# Mutating a nanobody against a HipA N-terminal subdomain protein

The target was the HipA N-terminal subdomain 1 domain-containing protein from Ferrimicrobium acidiphilum.

Target sequence: MELEVWLHGKHVAMLSENRRQLTMVYTGVAHPIGAPLVSVAMPVGAGRYSDPKVRAFFRGLLPEGEARSMLAHDFGLDESDDMGLLGVLGRDCAGALVVQPKGDRAP

Starting nanobody, numbered sequentially along the chain: QVQLVESGGALVQPGGSLRLSCAASGFTGGIDIHRWYRQAPGKEREWVAGIATVGNLKKYEDSVKGRFTISRDDARNTVYLQMNSLKPEDTAVYYCAKSVLDRGGDYKSYWGQGTQVTVSS

This is the structural model for those sequences.
């Protein structure tokens, strides 16, 4: 499963899961090397990032506890499925960062 | 005033098709999911399908995959359930639901009144 990471209406990264490991890869070269585009812990220039940094950041976009359990249940997802939950809910509180399934309409 | 109104339920023959609609009004902001449930007589309400408002992630219960399609029309604040190849076991009252996660982290769910679908020869 692949998810697009959008920042301020621009597609900045791809997020994927393989063998339970999350990987984020920045998409364009239009951003300065070292820019903290998605997170200060994952600056542009390293090519790709993996766990635990990637999972730690993106879980921060998701609800925890009872709200997570209720939402997962209500959408037919396993509550341990971070990628599934991100596809449903992956948005920061300001709406500048959006995570969505590959191929969806641009935010 | 928050409101969900289902429509489109009818009596149809096996193999037929129906499109259910769920019109939403009175909702403000937040991240939403829309869902369809159904309840057959004497059975518990079961989840059928869901769709997220930001992306187009869609999920289906196994018995309806390939036959049912959930979709949304944001301009009309309406979610649809297209039901094809209907079978007698699809007979139920179909409910739409909308769940909103607000900025304070509160998760609230809202339900429609239901619409009857009957599949019978």

All structures and outcomes described here were computed predictions, not measurements.

## Trial 1: A52V+K59E+S99N

The starting nanobody, the first template, had no reliable docked position, so its contacts were unknown. Mutating its A52 and K59 in CDR2 and S99 in CDR3 was predicted to destabilize the complex. The mutant could not be placed reliably either, leaving the loss unexplained.

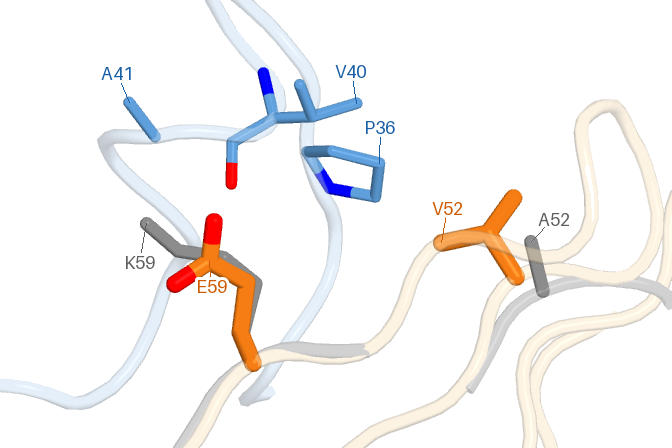
K59E and A52V with target P36, V40 and A41, the old binder overlaid on the new pose (old side chains gray, new orange, target blue). The close-ups each come from a single predicted structure, whose polar contacts are dashed; a bond that most other predictions lack is treated as absent in the text.

## Trial 2: N56M+L57F

Two CDR2 neighbors, also without known contacts, became methionine and phenylalanine. Predicted stability was about the same, and the template stayed. Contacts did emerge: M56 touched target D104, and F57 lay against target M1, F75, G87, V88 and P101, a largely nonpolar patch.

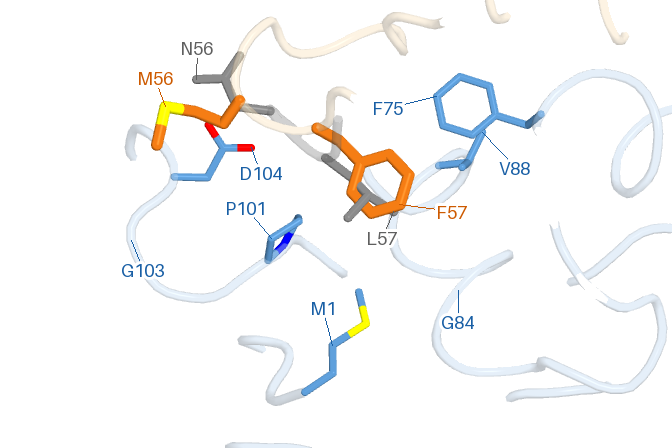
L57F and N56M with target M1, F75, V88, P101 and D104.

## Trial 3: I33V+Y107F

Binder I33 in CDR1 was shortened and Y107 in CDR3 lost its hydroxyl; neither had known partners. The result was expected to be a weaker binder. Its placement was too uncertain to suggest why.

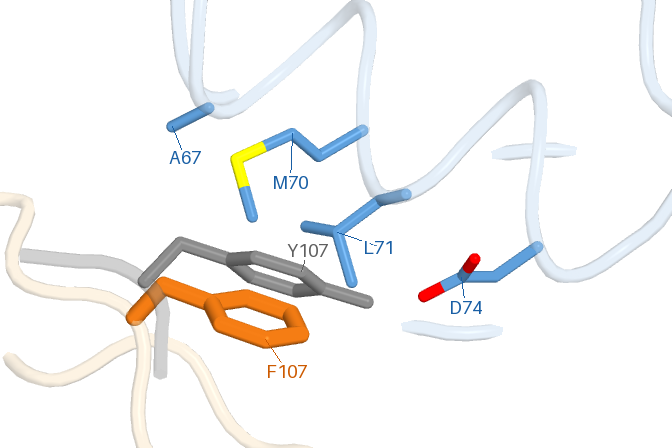
Y107F with target A67, M70, L71 and D74.

## Trial 4: T53A+L57F

L57F returned alongside a smaller residue at CDR2 position 53, still with no template contacts for comparison. The pair was predicted to stabilize the complex and became the template.

A53 formed a backbone-to-backbone hydrogen bond with target V88, while F57 covered the same patch as in trial 2. Alanine may have let the backbones approach more easily than branched threonine, though neither mutation was tested alone.

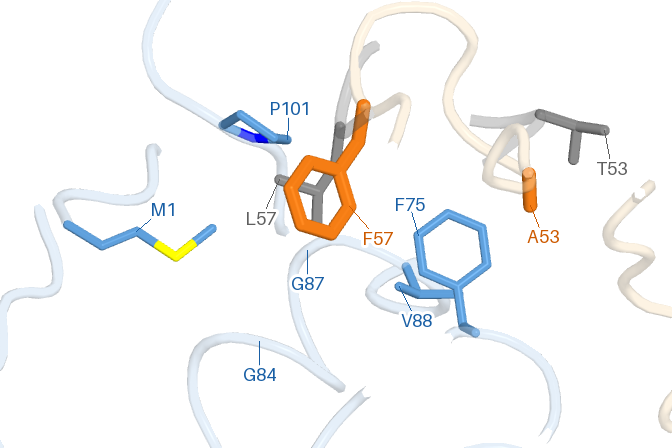
L57F and T53A with target M1, F75, G87, V88 and P101.

## Trial 5: A52G

Binder A52 rested against target V88, and glycine removed its methyl group. This was expected to give a much stronger binder and was carried forward.

G52 only grazed target F75 and V88, but its surroundings rearranged. Binder R35 replaced K59 in packing against target F75, and binder V54 traded target R91 for G90 and V98. Glycine's small size or backbone flexibility probably let CDR2 settle into a better fit.

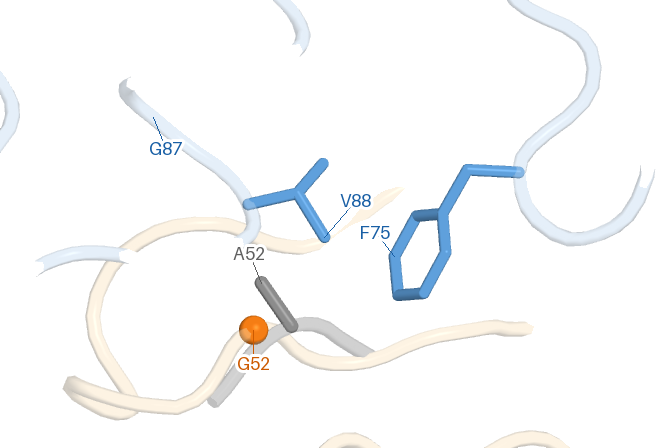
A52G with target F75, G87 and V88.

## Trial 6: I33L+N56M

Binder I33 touched target F75 and V88, while N56 hydrogen-bonded to target Q100 and contacted P101 and D104. Replacing both left predicted stability essentially unchanged, and neither was kept.

L33 had the same partners. M56 gave up the hydrogen bond and lay along target Q100, P101 and R105, while F57 lost target M1 and F75. Gains and losses may have canceled.

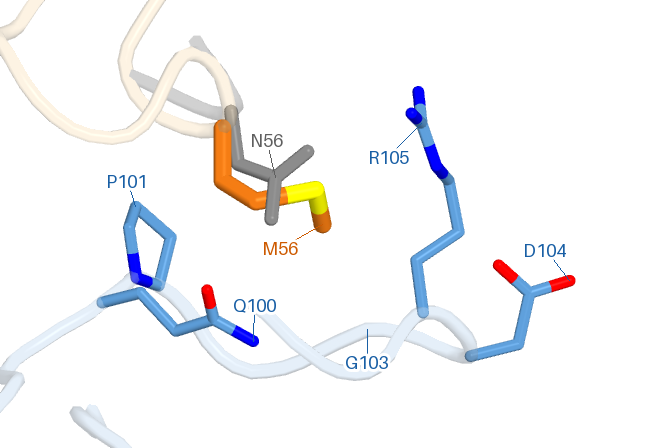
N56M with target Q100, P101, D104 and R105.

## Trial 7: F57I+G105R

Binder F57 spanned target M1, F75, G87, V88 and P101, whereas G105 in CDR3 merely brushed target A67. Together, the mutations were predicted to destabilize the complex severely.

I57 no longer reached M1 or F75, and the new arginine added no contacts. Binder R35 also lost F75, and K59 lost its hydrogen bonds to the target backbone at F75 and G76. Removing the broad aromatic ring was a plausible cause, though G105R could have contributed.

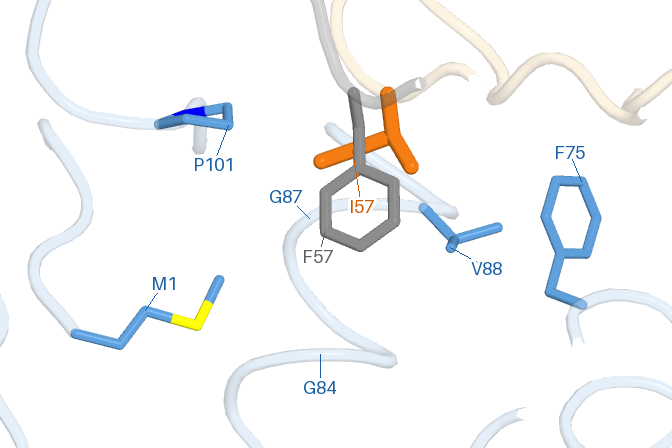
F57I with target M1, F75, G87, V88 and P101.

## Trial 8: Y107W

Binder Y107 lay along the target's helical A67, M70, L71 and D74, hydrogen-bonding to D74. With tryptophan there, a weaker binder was expected.

W107 kept the hydrogen bond and reached target L89, but stopped packing against D74. In CDR1, I31 lost target D92 and C93, and I33 lost target V88. The larger ring may have nudged that loop away.

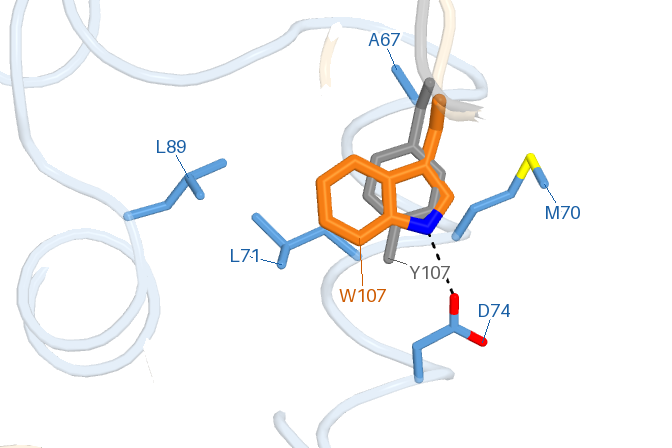
Y107W with target A67, M70, L71, D74 and L89.

## Trial 9: G52A+L101Q

Binder G52, lightly touching target F75 and V88, reverted to alanine. L101 in CDR3, nestled against target P63 and L89, became polar glutamine. The prediction was a much weaker binder.

A52 pressed on F75 and V88, and Q101 only skimmed target A67. Binder W47 and K59 gained packing around F75, while I31 lost target R91, D92 and C93. Undoing trial 5 could account for a large loss by itself, so the cost of L101Q remained uncertain.

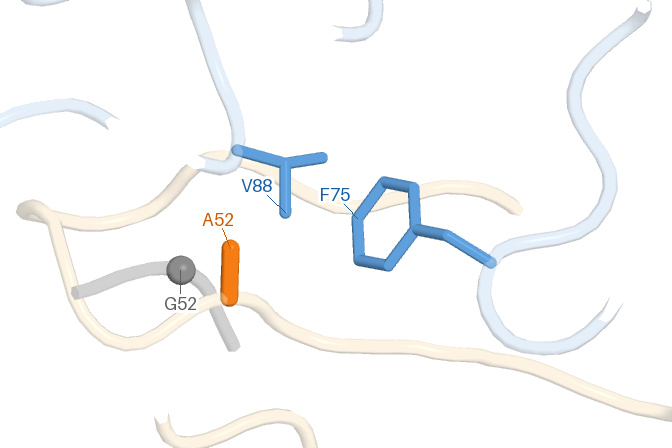
G52A with target F75 and V88.

## Trial 10: H34Y+N56M

H34 in CDR1 scarcely met target F75, and N56 engaged target Q100, P101 and D104. The double mutant was expected to bind about as well as the template, which stayed. Y34 remained marginal and M56 again swapped a hydrogen bond for packing, perhaps an even trade.

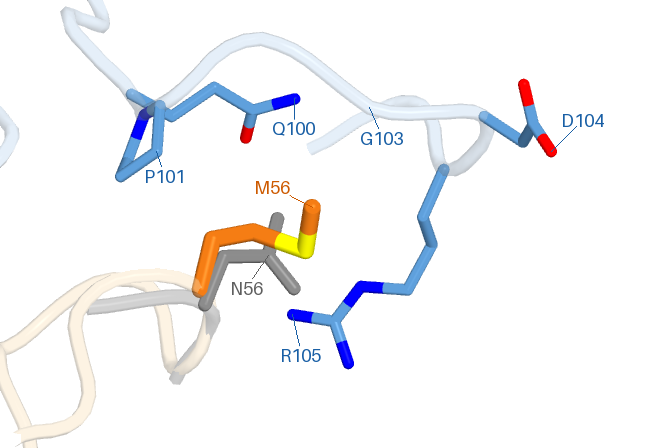
N56M with target Q100, P101, G103 and R105.

## Trial 11: A53F+N56Y

Aromatic residues replaced binder A53, which bonded to target V88 and touched L89, and N56, the partner of target Q100. These were predicted to destabilize the complex.

F53 kept the backbone bond and added target R91, but Y56 made only glancing contact. Binder I31, R35 and V54 also lost packing, suggesting that the added bulk disturbed the wider fit.

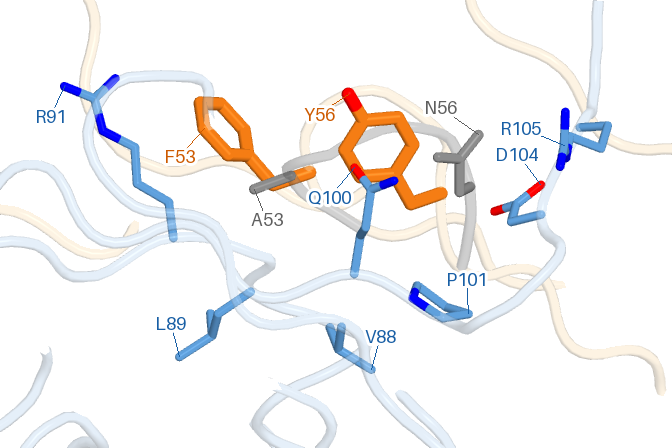
N56Y and A53F with target V88, L89, R91, Q100 and D104.

## Trial 12: S99N

S99 in CDR3, just within reach of target D74, became asparagine. A weaker binder was predicted. N99 touched D74 just as faintly, so the contacts did not explain the loss.

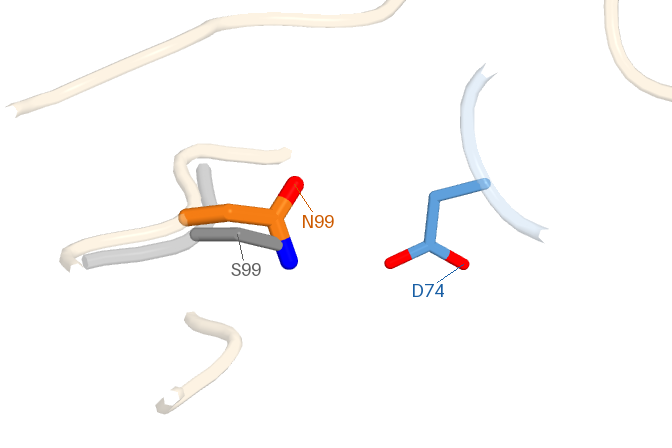
S99N with target D74.

## Trial 13: I51V

I51 in CDR2 had only marginal contact with target F75. Trimming it to valine made no appreciable difference to predicted stability and was not adopted. V51 was equally peripheral, probably explaining the tolerance.

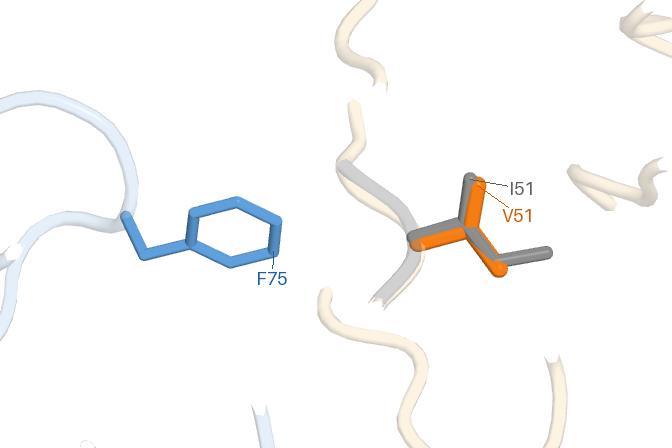
I51V with target F75.

## Trial 14: I33L+G55D+N56M

The mutations of trial 6, at I33 beside target F75 and V88 and at N56 beside target Q100, were joined by one at G55, a CDR2 residue with no consistent partner. This combination was predicted to stabilize the complex and became the template.

D55 formed a salt bridge with target R105. M56 lay along target Q100, P101, G103 and R105, and L33 added target L89, although I31, V54 and F57 shed some contacts. Since I33L+N56M had been neutral on the same template, G55D made the difference in this setting, probably by pairing opposite charges.

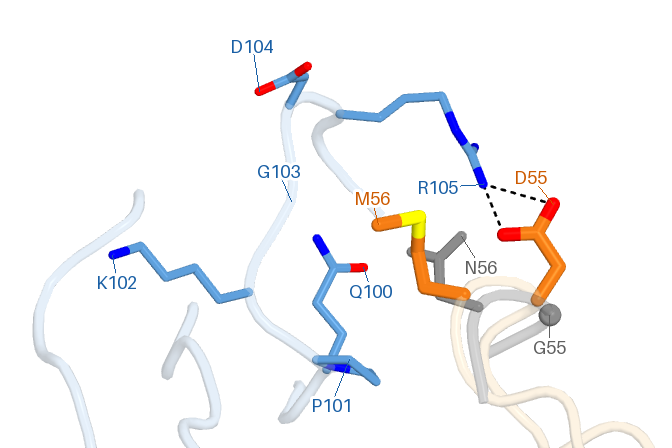
N56M and G55D with target Q100, P101, G103 and R105.

## Trial 15: I31Q

I31 in CDR1 sat against target L89, R91 and C93. Glutamine there was expected to make a weaker binder. Q31 kept L89 and hydrogen-bonded to the R91 backbone, but lost packing against R91 and C93. The polar bond apparently did not repay the lost nonpolar contact.

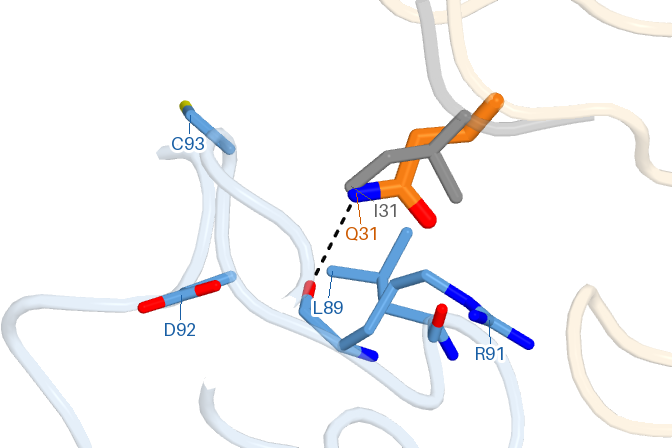
I31Q with target L89, R91, D92 and C93.

## Trial 16: R35K+F57H

R35 in CDR1 formed a salt bridge with target D74 and leaned on F75, while F57 covered target M1, G87, V88 and P101. Changing both was predicted to destabilize the complex greatly.

K35 preserved the salt bridge but lost F75, and the smaller, more polar H57 lost M1 and P101. Retaining a charge and a ring seemed insufficient without that packing, though the two effects could not be separated.

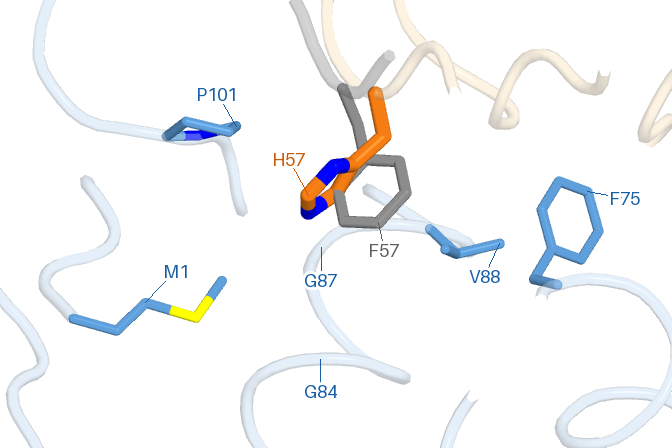
F57H with target M1, G87, V88 and P101.

## Trial 17: A53Q

Binder A53, held to target V88 through its backbone, became glutamine. The mutation was predicted to destabilize the complex. Q53 kept the bond and added target R91, so its contacts gave no clear reason. Alongside the threonine and phenylalanine variants, it suggested a preference for a small residue.

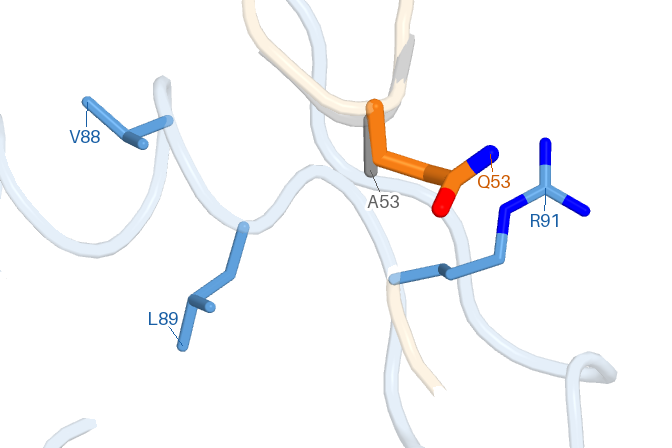
A53Q with target V88, L89 and R91.

## The final design: I33L+A52G+T53A+G55D+N56M+L57F

The best design came from trial 14. It was expected to be a much stronger binder than the start, with moderate confidence in its modeled interface.

Final sequence: QVQLVESGGALVQPGGSLRLSCAASGFTGGIDLHRWYRQAPGKEREWVAGIGAVDMFKKYEDSVKGRFTISRDDARNTVYLQMNSLKPEDTAVYYCAKSVLDRGGDYKSYWGQGTQVTVSS

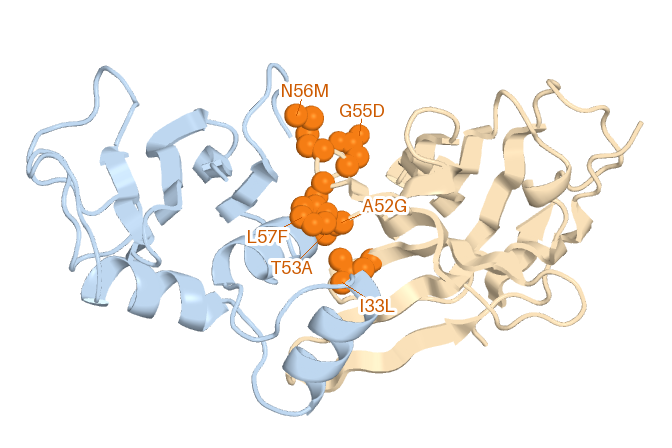
The final complex, with the target pale blue, the binder pale orange and mutated side chains as orange spheres.

## What this target wanted from a binder

The predictions favored a CDR2 with small residues beside target V88: glycine at 52 and alanine at 53, whose backbone supplied a hydrogen bond. They also favored an acidic residue at 55 facing target R105, and phenylalanine at 57 over target M1, G87, V88 and P101. Between these, V54 touched target G90 and Q100, and position 56 accepted asparagine or methionine.

Elsewhere, the preferred binder placed aliphatic side chains at 31, 33 and 101 around target L89. Its R35 and Y107 combined packing with polar bonds to target D74, and K59 bonded to the target backbone at F75 and G76.

The predictions argued against enlarging binder positions 52, 53, 99 or 107, or putting glutamine at 31. Replacing R35, F57 or L101 also looked risky, although that evidence came only from paired mutations.